Reshaping a nanobody against a TIM barrel protein

A tryptophan sits in a loop at this binding site, beside a proline and near a helix bearing leucine and isoleucine. The target is a xylose isomerase-like TIM barrel domain-containing protein from a Verrucomicrobiota bacterium, and the binder is a nanobody. All structures and binding outcomes here are computed, and none is measured.

Target sequence: MLDEIAAPHVGYWHDMGHIQIKENLGFLDHAEWLRTIAHRTIGCHMQDVNWPGQDHQPPFLGDMKLEPLTRLLPENCQIVWELSPRLSSEEVIQSRGIWKERFGE

Starting nanobody: QVQLVESGGGLVQAGGSLRLSCAASGRFDGIIVDAWFRQAPGKEREFVAAVDDDDETAYADSVKGRFTISRDNAKNTVFLQMNSLKPEDTAVYYCAALVYGRPDGYDYLVLYWGQGTQVTVSS

In silico complex, binder last:
């Protein structure tokens, strides 16, 4: 399921965490996947991952090299954060602050 | 909840073979990836081999051509056939299973770990 590709006439939603886990388990190169699928990518479920497989971490507070991977997303890609409901206000503020610093939003 | 139990470890001379097994039990919707990791004394845990639900496999460079991962879906058991063993393969071997962890609505991926089984390769 994680590596199943949408039909050619359906846009691709990239799951940042799930694909990072597949990289950590040796199945692919995350950056190469993003470059390969970029022409079909319309959205991204944004999250971070603690190695090797703990997903739903706040962006920039996990183990991923998130900034270079995010810069591989298409210019008009819709980004939707996948936040755990257990995050503290402090974690959300910290994560959002780093995001703004790196991407200017 | 998923429980993973490894077996098949032991002491073997260099050049020998071992076959590790990992049996999964408990409540889960299905295993997305079965994997083996290992941890040598004083080193961090490292990836060894994996097989996904499309039967695609991946191997660490250090074990390619010597190790083979396989599974029996009917028994929820994954195997690691280790041939041409070397002293540097000495480690605790852990199986891992990646599953959907939230049966009540919101899907998280959860990586479960076994307790580990010792493999010692003597020269």
């Amino acid at each position: 399921m994680l590596d199943e590709i949408a039909a050619p006439h359906v846009g691709y939603w990239h799951d940042m965490g799930h694909i990072q886990i597949k990289e950590n388990l040796g199945f692919l190169d995350h950056a190469e996947w993003l470059r390969t699928i970029a022409h079909r990518t319309i959205g991204c479920h944004m999250q971070d991952v603690n190695w090797p497989g703990q997903d739903h971490q706040p962006p920039f507070l996990g183990d991923m090299k998130l900034e270079p991977l995010t810069r591989l997303l298409p210019e008009n890609c819709q980004i939707v954060w996948e936040l755990s409901p257990r995050l503290s206000s402090e974690e959300v503020i910290q994560s959002r602050g780093i995001w703004k610093e790196r991407f200017g939003e | 909840q998923v429980q993973l139990v490894e077996s098949g470890g032991g002491l073997v001379q260099a050049g020998g073979s071992l076959r590790l097994s990992c049996a999964a039990s408990g409540r889960f919707d299905g295993i997305i990836v079965d994997a083996w990791f290992r941890q040598a004394p004083g080193k961090e845990r490292e990836f060894v081999a994996a097989v996904d639900d499309d039967d695609e496999t991946a191997y660490a460079d250090s074990v390619k051509g010597r190790f083979t991962i396989s599974r029996d879906n009917a028994k929820n058991t994954v195997f690691l056939q280790m041939n041409s063993l070397k002293p540097e393969d000495t480690a605790v071997y852990y199986c891992a299973a990646l599953v959907y962890g939230r049966p009540d609505g919101y899907d998280y991926l959860v990586l479960y770990w076994g307790q580990g089984t010792q493999v010692t390769v003597s020269s």

Numbering is sequential along each chain, with no antibody scheme. Target residues are called so; all others are the binder's. At the start, framework F37 lies against target L25, W51 and P52, CDR1 and CDR2 cover target F27, and CDR3 reaches target H18, I21 and D55. Each variant is compared with the parent sequence, the best design so far.

What does V33P/D54S/Y108W do? V33 in CDR1 rests on target L25 and F27, D54 in CDR2 has no lasting contact, and Y108 in CDR3 meets target H56.

Prediction: A large loss, with no reliable pose. Proline may distort the backbone beside a hydrophobic patch, though the other swaps could share the blame.

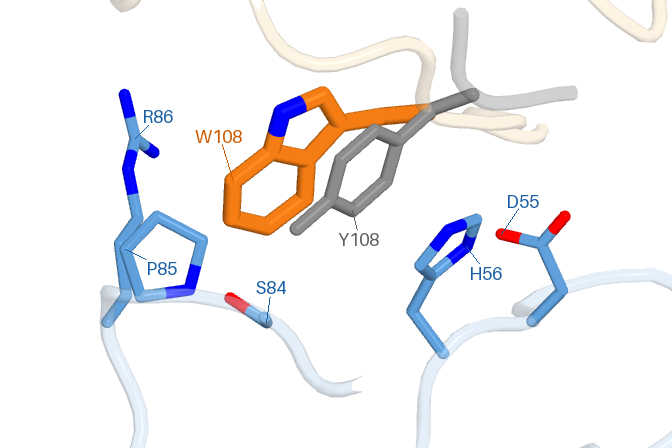
Y108W near target D55, H56 and R86, with the old side chain gray, the new one orange and target residues blue. These views use one predicted model apiece and draw its polar contacts as dashes; the description keeps to bonds found in a majority of the models.

How does D52L/L109F fare? D52 in CDR2 touches target F27. L109 in CDR3 leans on target H18, and its backbone hydrogen-bonds to target D55.

Prediction: The variant binds more weakly in the model and has no dependable placement. A rigid ring at 109 might disturb the backbone bond, or leucine may suit 52 poorly.

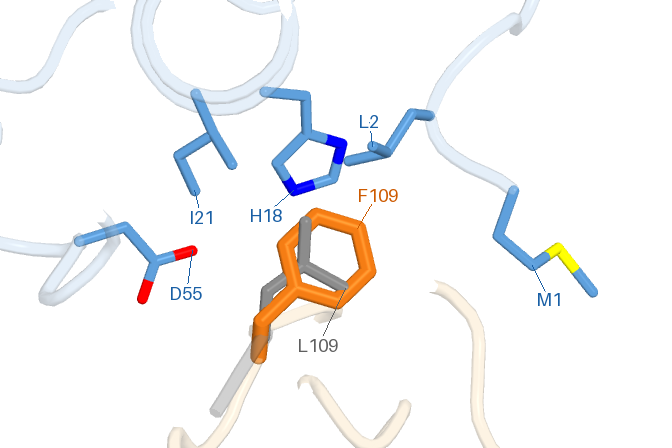
L109F beside target H18, I21 and D55.

What about Y100N/P103D? Neither CDR3 residue holds a steady contact with the target.

Prediction: A large gain, and this becomes the parent sequence. D103 forms a salt bridge with target R86, while N100 still makes no lasting contact. V33 and D52 pick up target M1, framework R45 meets target W51, and Y108 loosens from target H56. The charge pair is a plausible cause, although removing proline or tyrosine may also reshape the loop.

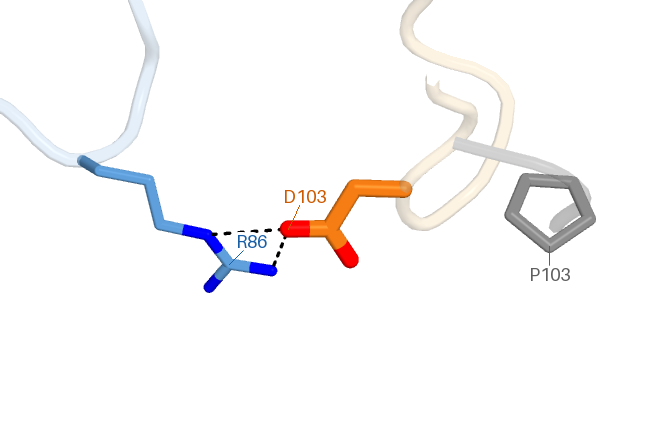
P103D and target R86, with the old binder laid onto the new pose.

What follows from D107S/L111A? In CDR3, D107 grazes target H56, and L111 sits against target P52 and G53.

Prediction: This is expected to be a much weaker binder, and its pose is uncertain. Alanine probably leaves the target's proline poorly covered, though D107S may contribute.

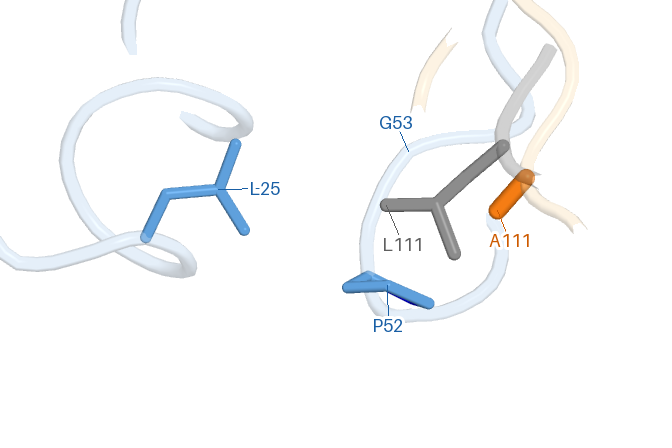
L111A near target L25, P52 and G53.

How does the site respond to L109H/V110H? L109 now contacts target L2, H18, I21 and D55, while V110 brushes target G53.

Prediction: Binding is modelled as weaker. H109 keeps the backbone bond and adds a hydrogen bond to target D55, but loses target L2. H110 remains marginal, and V33 leaves target M1. The new bond may not repay burying a polar ring among hydrophobic neighbours.

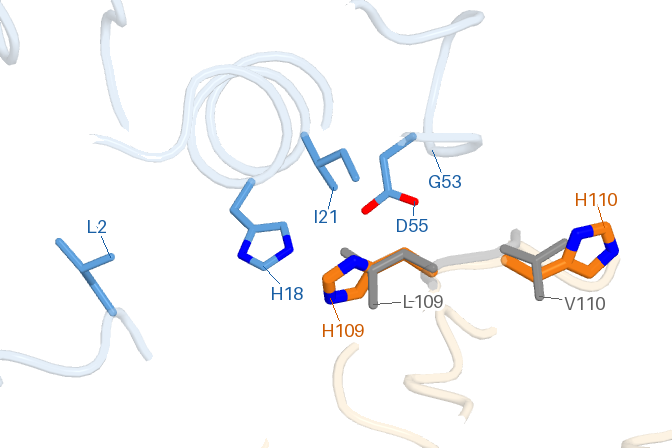
L109H/V110H with target H18, I21, G53 and D55.

What happens with V51L/L98G? V51 in CDR2 skims target F27, and L98 in CDR3 lies against target I21 and G53.

Prediction: A large loss, without a trustworthy pose. Glycine removes a hydrophobic side chain and may loosen the base of CDR3, but its effect is not separated from V51L.

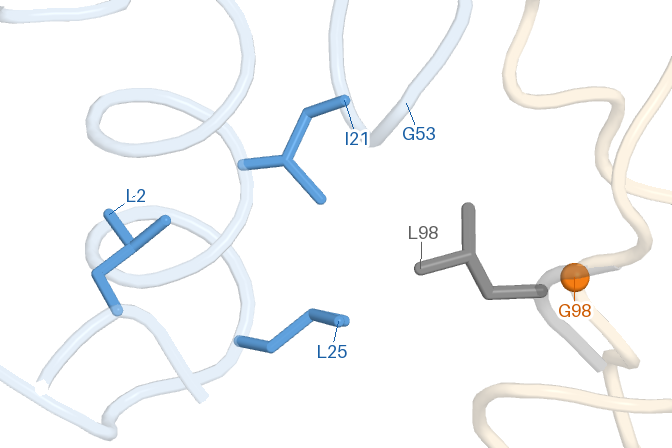
L98G near target I21, L25 and G53.

Where does V33L/L109N lead? V33 touches target M1, L25 and F27, and L109 lies between target L2, H18, I21 and D55.

Prediction: It is predicted to bind far more weakly, with no settled arrangement. Leucine may crowd position 33, while asparagine puts an amide where a hydrocarbon seems better suited.

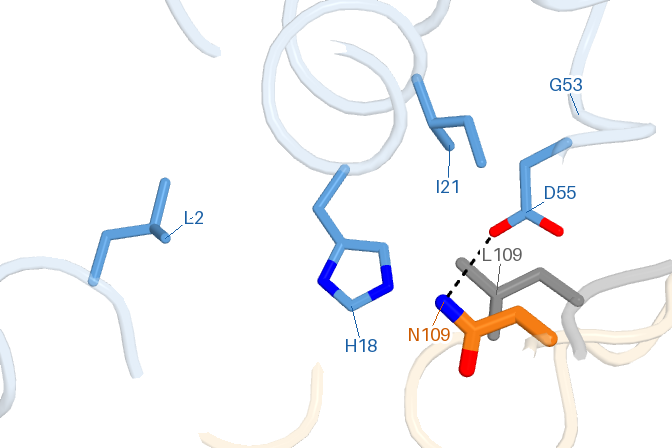
L109N among target L2, H18, I21 and D55.

What does D107A/L109I/L111I bring? D107 sits at the edge of target H56, L109 meets the helix at target H18 and I21, and L111 covers target P52 and G53.

Prediction: Essentially no change, so the parent sequence stays. A107 still grazes target H56. I109 retains target I21 and the backbone bond to target D55, and I111 retains target P52. Several other contacts lapse, including V33 with target F27 and L98 with target I21. Similar hydrophobic side chains seem to suffice, and the charge at 107 looks dispensable.

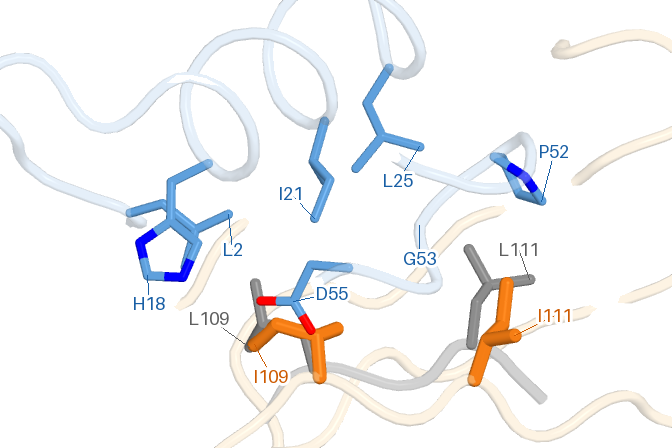
L109I/L111I with target I21, P52 and D55.

How does V33F/A58V/Y106I compare? V33 and CDR2 residue A58 both touch target F27, with A58 also on target G26. Y106 in CDR3 hydrogen-bonds to target H56 and lies along target S84 and P85.

Prediction: A large loss, and the model cannot place the binder with confidence. Extra bulk may crowd target F27, and isoleucine lacks the flat ring that suits a histidine and proline surface.

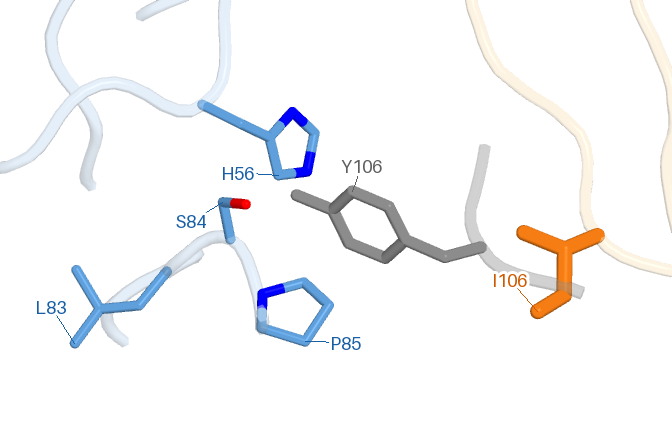
Y106I near target H56, S84 and P85, with the variant laid onto the earlier design's pose.

What is the effect of V33I/D53F/L111Y? V33 contacts target M1, L25 and F27, D53 in CDR2 hydrogen-bonds to the backbone of target M1, and L111 rests on target P52 and G53.

Prediction: A much weaker binder is expected. Y111 adds target L25, but I33 and F53 both lose target M1, and R45 leaves target W51. Phenylalanine cannot replace the aspartate's hydrogen bond, which may explain part of the drop.

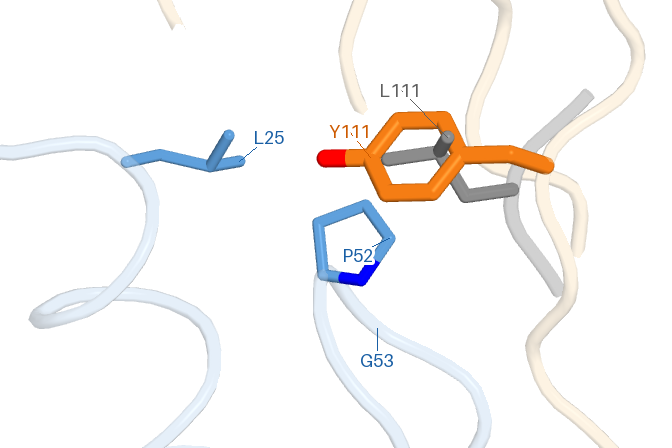
L111Y against target L25, P52 and G53.

What comes of V33E/A35N/D107N? V33 sits on the patch around target L25 and F27. A35 in CDR1 only just reaches target L25, and D107 is similarly marginal at target H56.

Prediction: Computed binding falls sharply, and no credible pose emerges. A charge and an amide against a hydrophobic patch would probably be costly to strip of water.

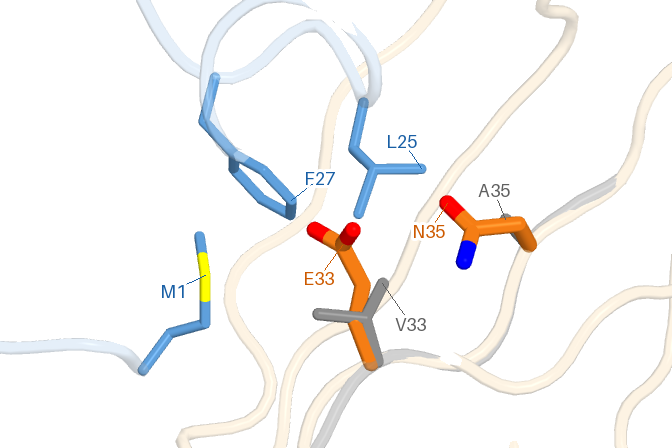
V33E/A35N near target M1, L25 and F27, with the variant laid onto the earlier design's pose.

How does CDR2 take V51W/D52W/D53M? V51 skims target F27, D52 touches target M1 and F27, and D53 bonds to the backbone of target M1.

Prediction: A large loss. The binder's W52 spreads over target I21, K22, L25 and F27, and E56 gains a salt bridge with target K22. However, positions 51 and 53 hold no steady contact, and V33 loses target M1 and F27. The new bulk may displace better-fitting contacts.

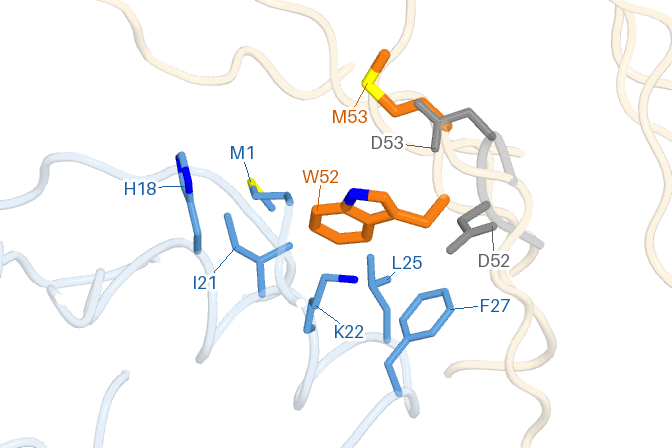
D52W/D53M with target M1, I21, K22, L25 and F27.

What does A58S/Y108H/L111F change? A58 lies against target G26 and F27, Y108 brushes target D55 and H56, and L111 covers target P52 and G53.

Prediction: The variant is predicted to bind more tightly and becomes the parent sequence. S58 keeps the old contacts and hydrogen-bonds to the backbone of target L25. F111 extends to that same leucine, while H108 stays peripheral. A few contacts fade, including L98 with target I21. The small hydroxyl and the larger ring could each help, but neither is tested alone.

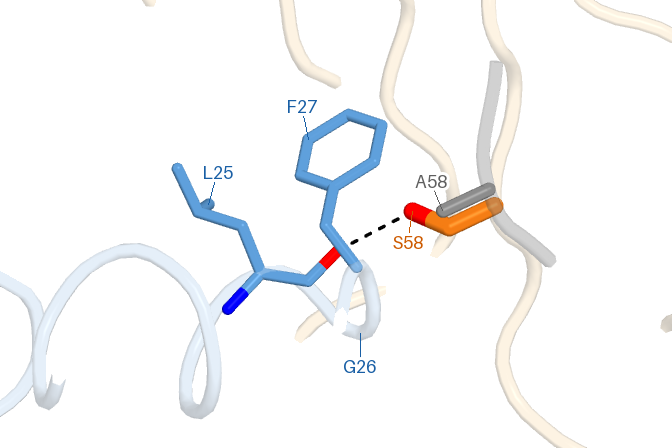
A58S beside target L25, G26 and F27.

What about G30S/Y106F/H108Y? G30 in CDR1 has no stable contact, Y106 lies on target H56, S84 and P85, and H108 grazes target D55 and H56.

Prediction: Modelled binding is about level, and the swaps are not kept. All three positions keep their contact patterns, and L109 adds packing with target D55. The ring at 106 seems to matter more than its hydroxyl.

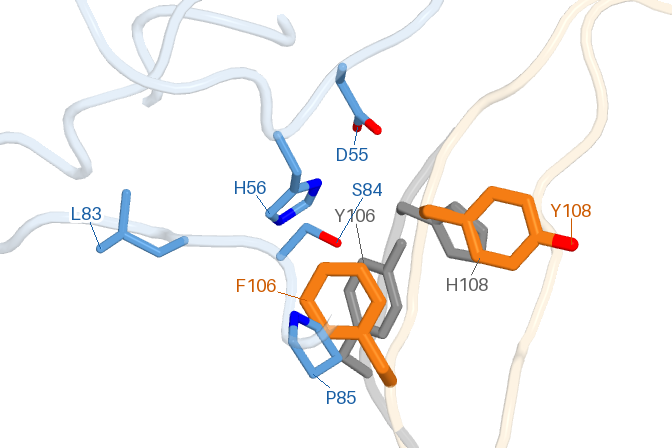
Y106F/H108Y near target D55, H56, S84 and P85.

How does D107E/H108Y perform? Both residues lightly touch target H56, and H108 also brushes target D55.

Prediction: No appreciable change, leaving the parent sequence in place. Both replacements remain peripheral. D103 regains its bridge to target R86 and L109 packs against target D55, without a net benefit. With tyrosine restored at little apparent cost, Y108H is an unlikely source of the earlier gain.

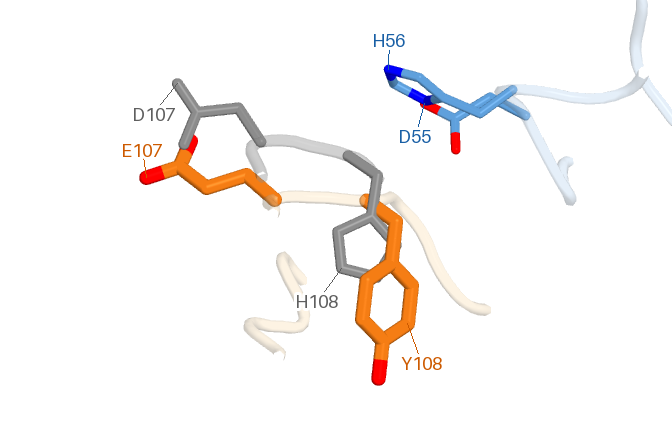
D107E/H108Y next to target D55 and H56.

What does Y106F/H108Y do with G30 left in place? Y106 rests on target H56, S84 and P85, while H108 borders target D55 and H56.

Prediction: Computed binding holds steady, and the parent sequence is retained. F106 also reaches target L83, Y108 stays marginal, and D54 bonds to the backbone of target M1. The D103 and L109 contacts just described appear again. These additions do not explain the unchanged result.

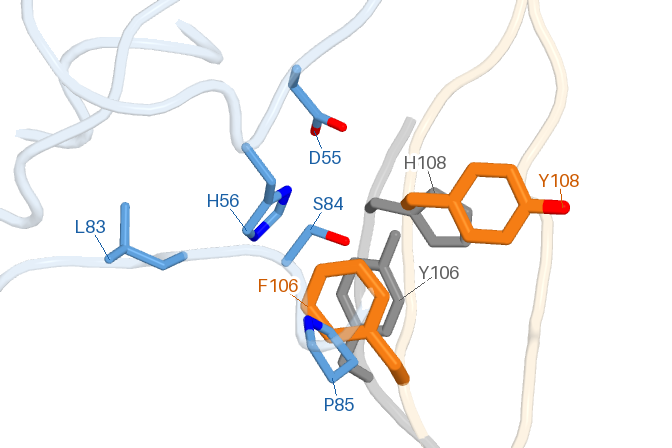
Y106F/H108Y with target D55, H56, L83, S84 and P85.

The best design overall carries A58S/Y100N/P103D/Y108H/L111F. It is predicted to bind far more tightly than the start, with moderate confidence in its interface.

Final nanobody: QVQLVESGGGLVQAGGSLRLSCAASGRFDGIIVDAWFRQAPGKEREFVAAVDDDDETSYADSVKGRFTISRDNAKNTVFLQMNSLKPEDTAVYYCAALVNGRDDGYDHLVFYWGQGTQVTVSS

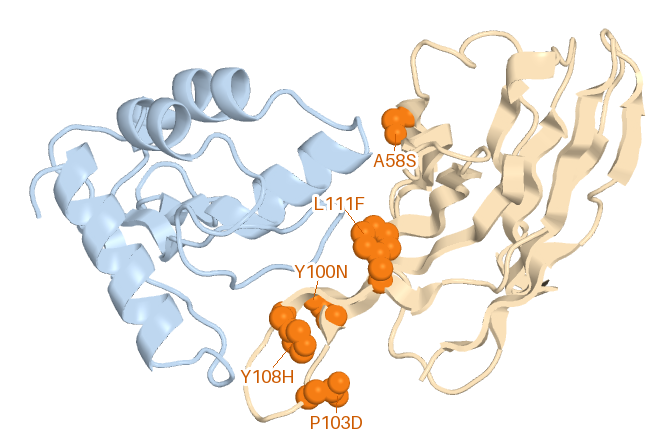
The final complex, with the target pale blue, the binder pale orange and side chains that differ from the start as orange spheres.

The predictions favor close hydrophobic cover of target L25, F27, W51 and P52, supplied by V33, F37, F47, A50, F111 and W113. They favor valine at 33, since every variant replacing it loses, though always alongside other swaps. Position 58 suits a small side chain, with serine able to bond to the target backbone. Along CDR3, they favor an aromatic ring at 106, leucine or isoleucine at 109 with its backbone bond to target D55, and a sizeable hydrophobe at 111. An acid near target R86 also looks useful, although in the final model D104 makes that bridge instead of D103. Positions 107 and 108 appear more tolerant. The predictions argue against polar side chains at 33 or 109, trimming 98 or 111, and bulky hydrophobes in place of D52 and D53.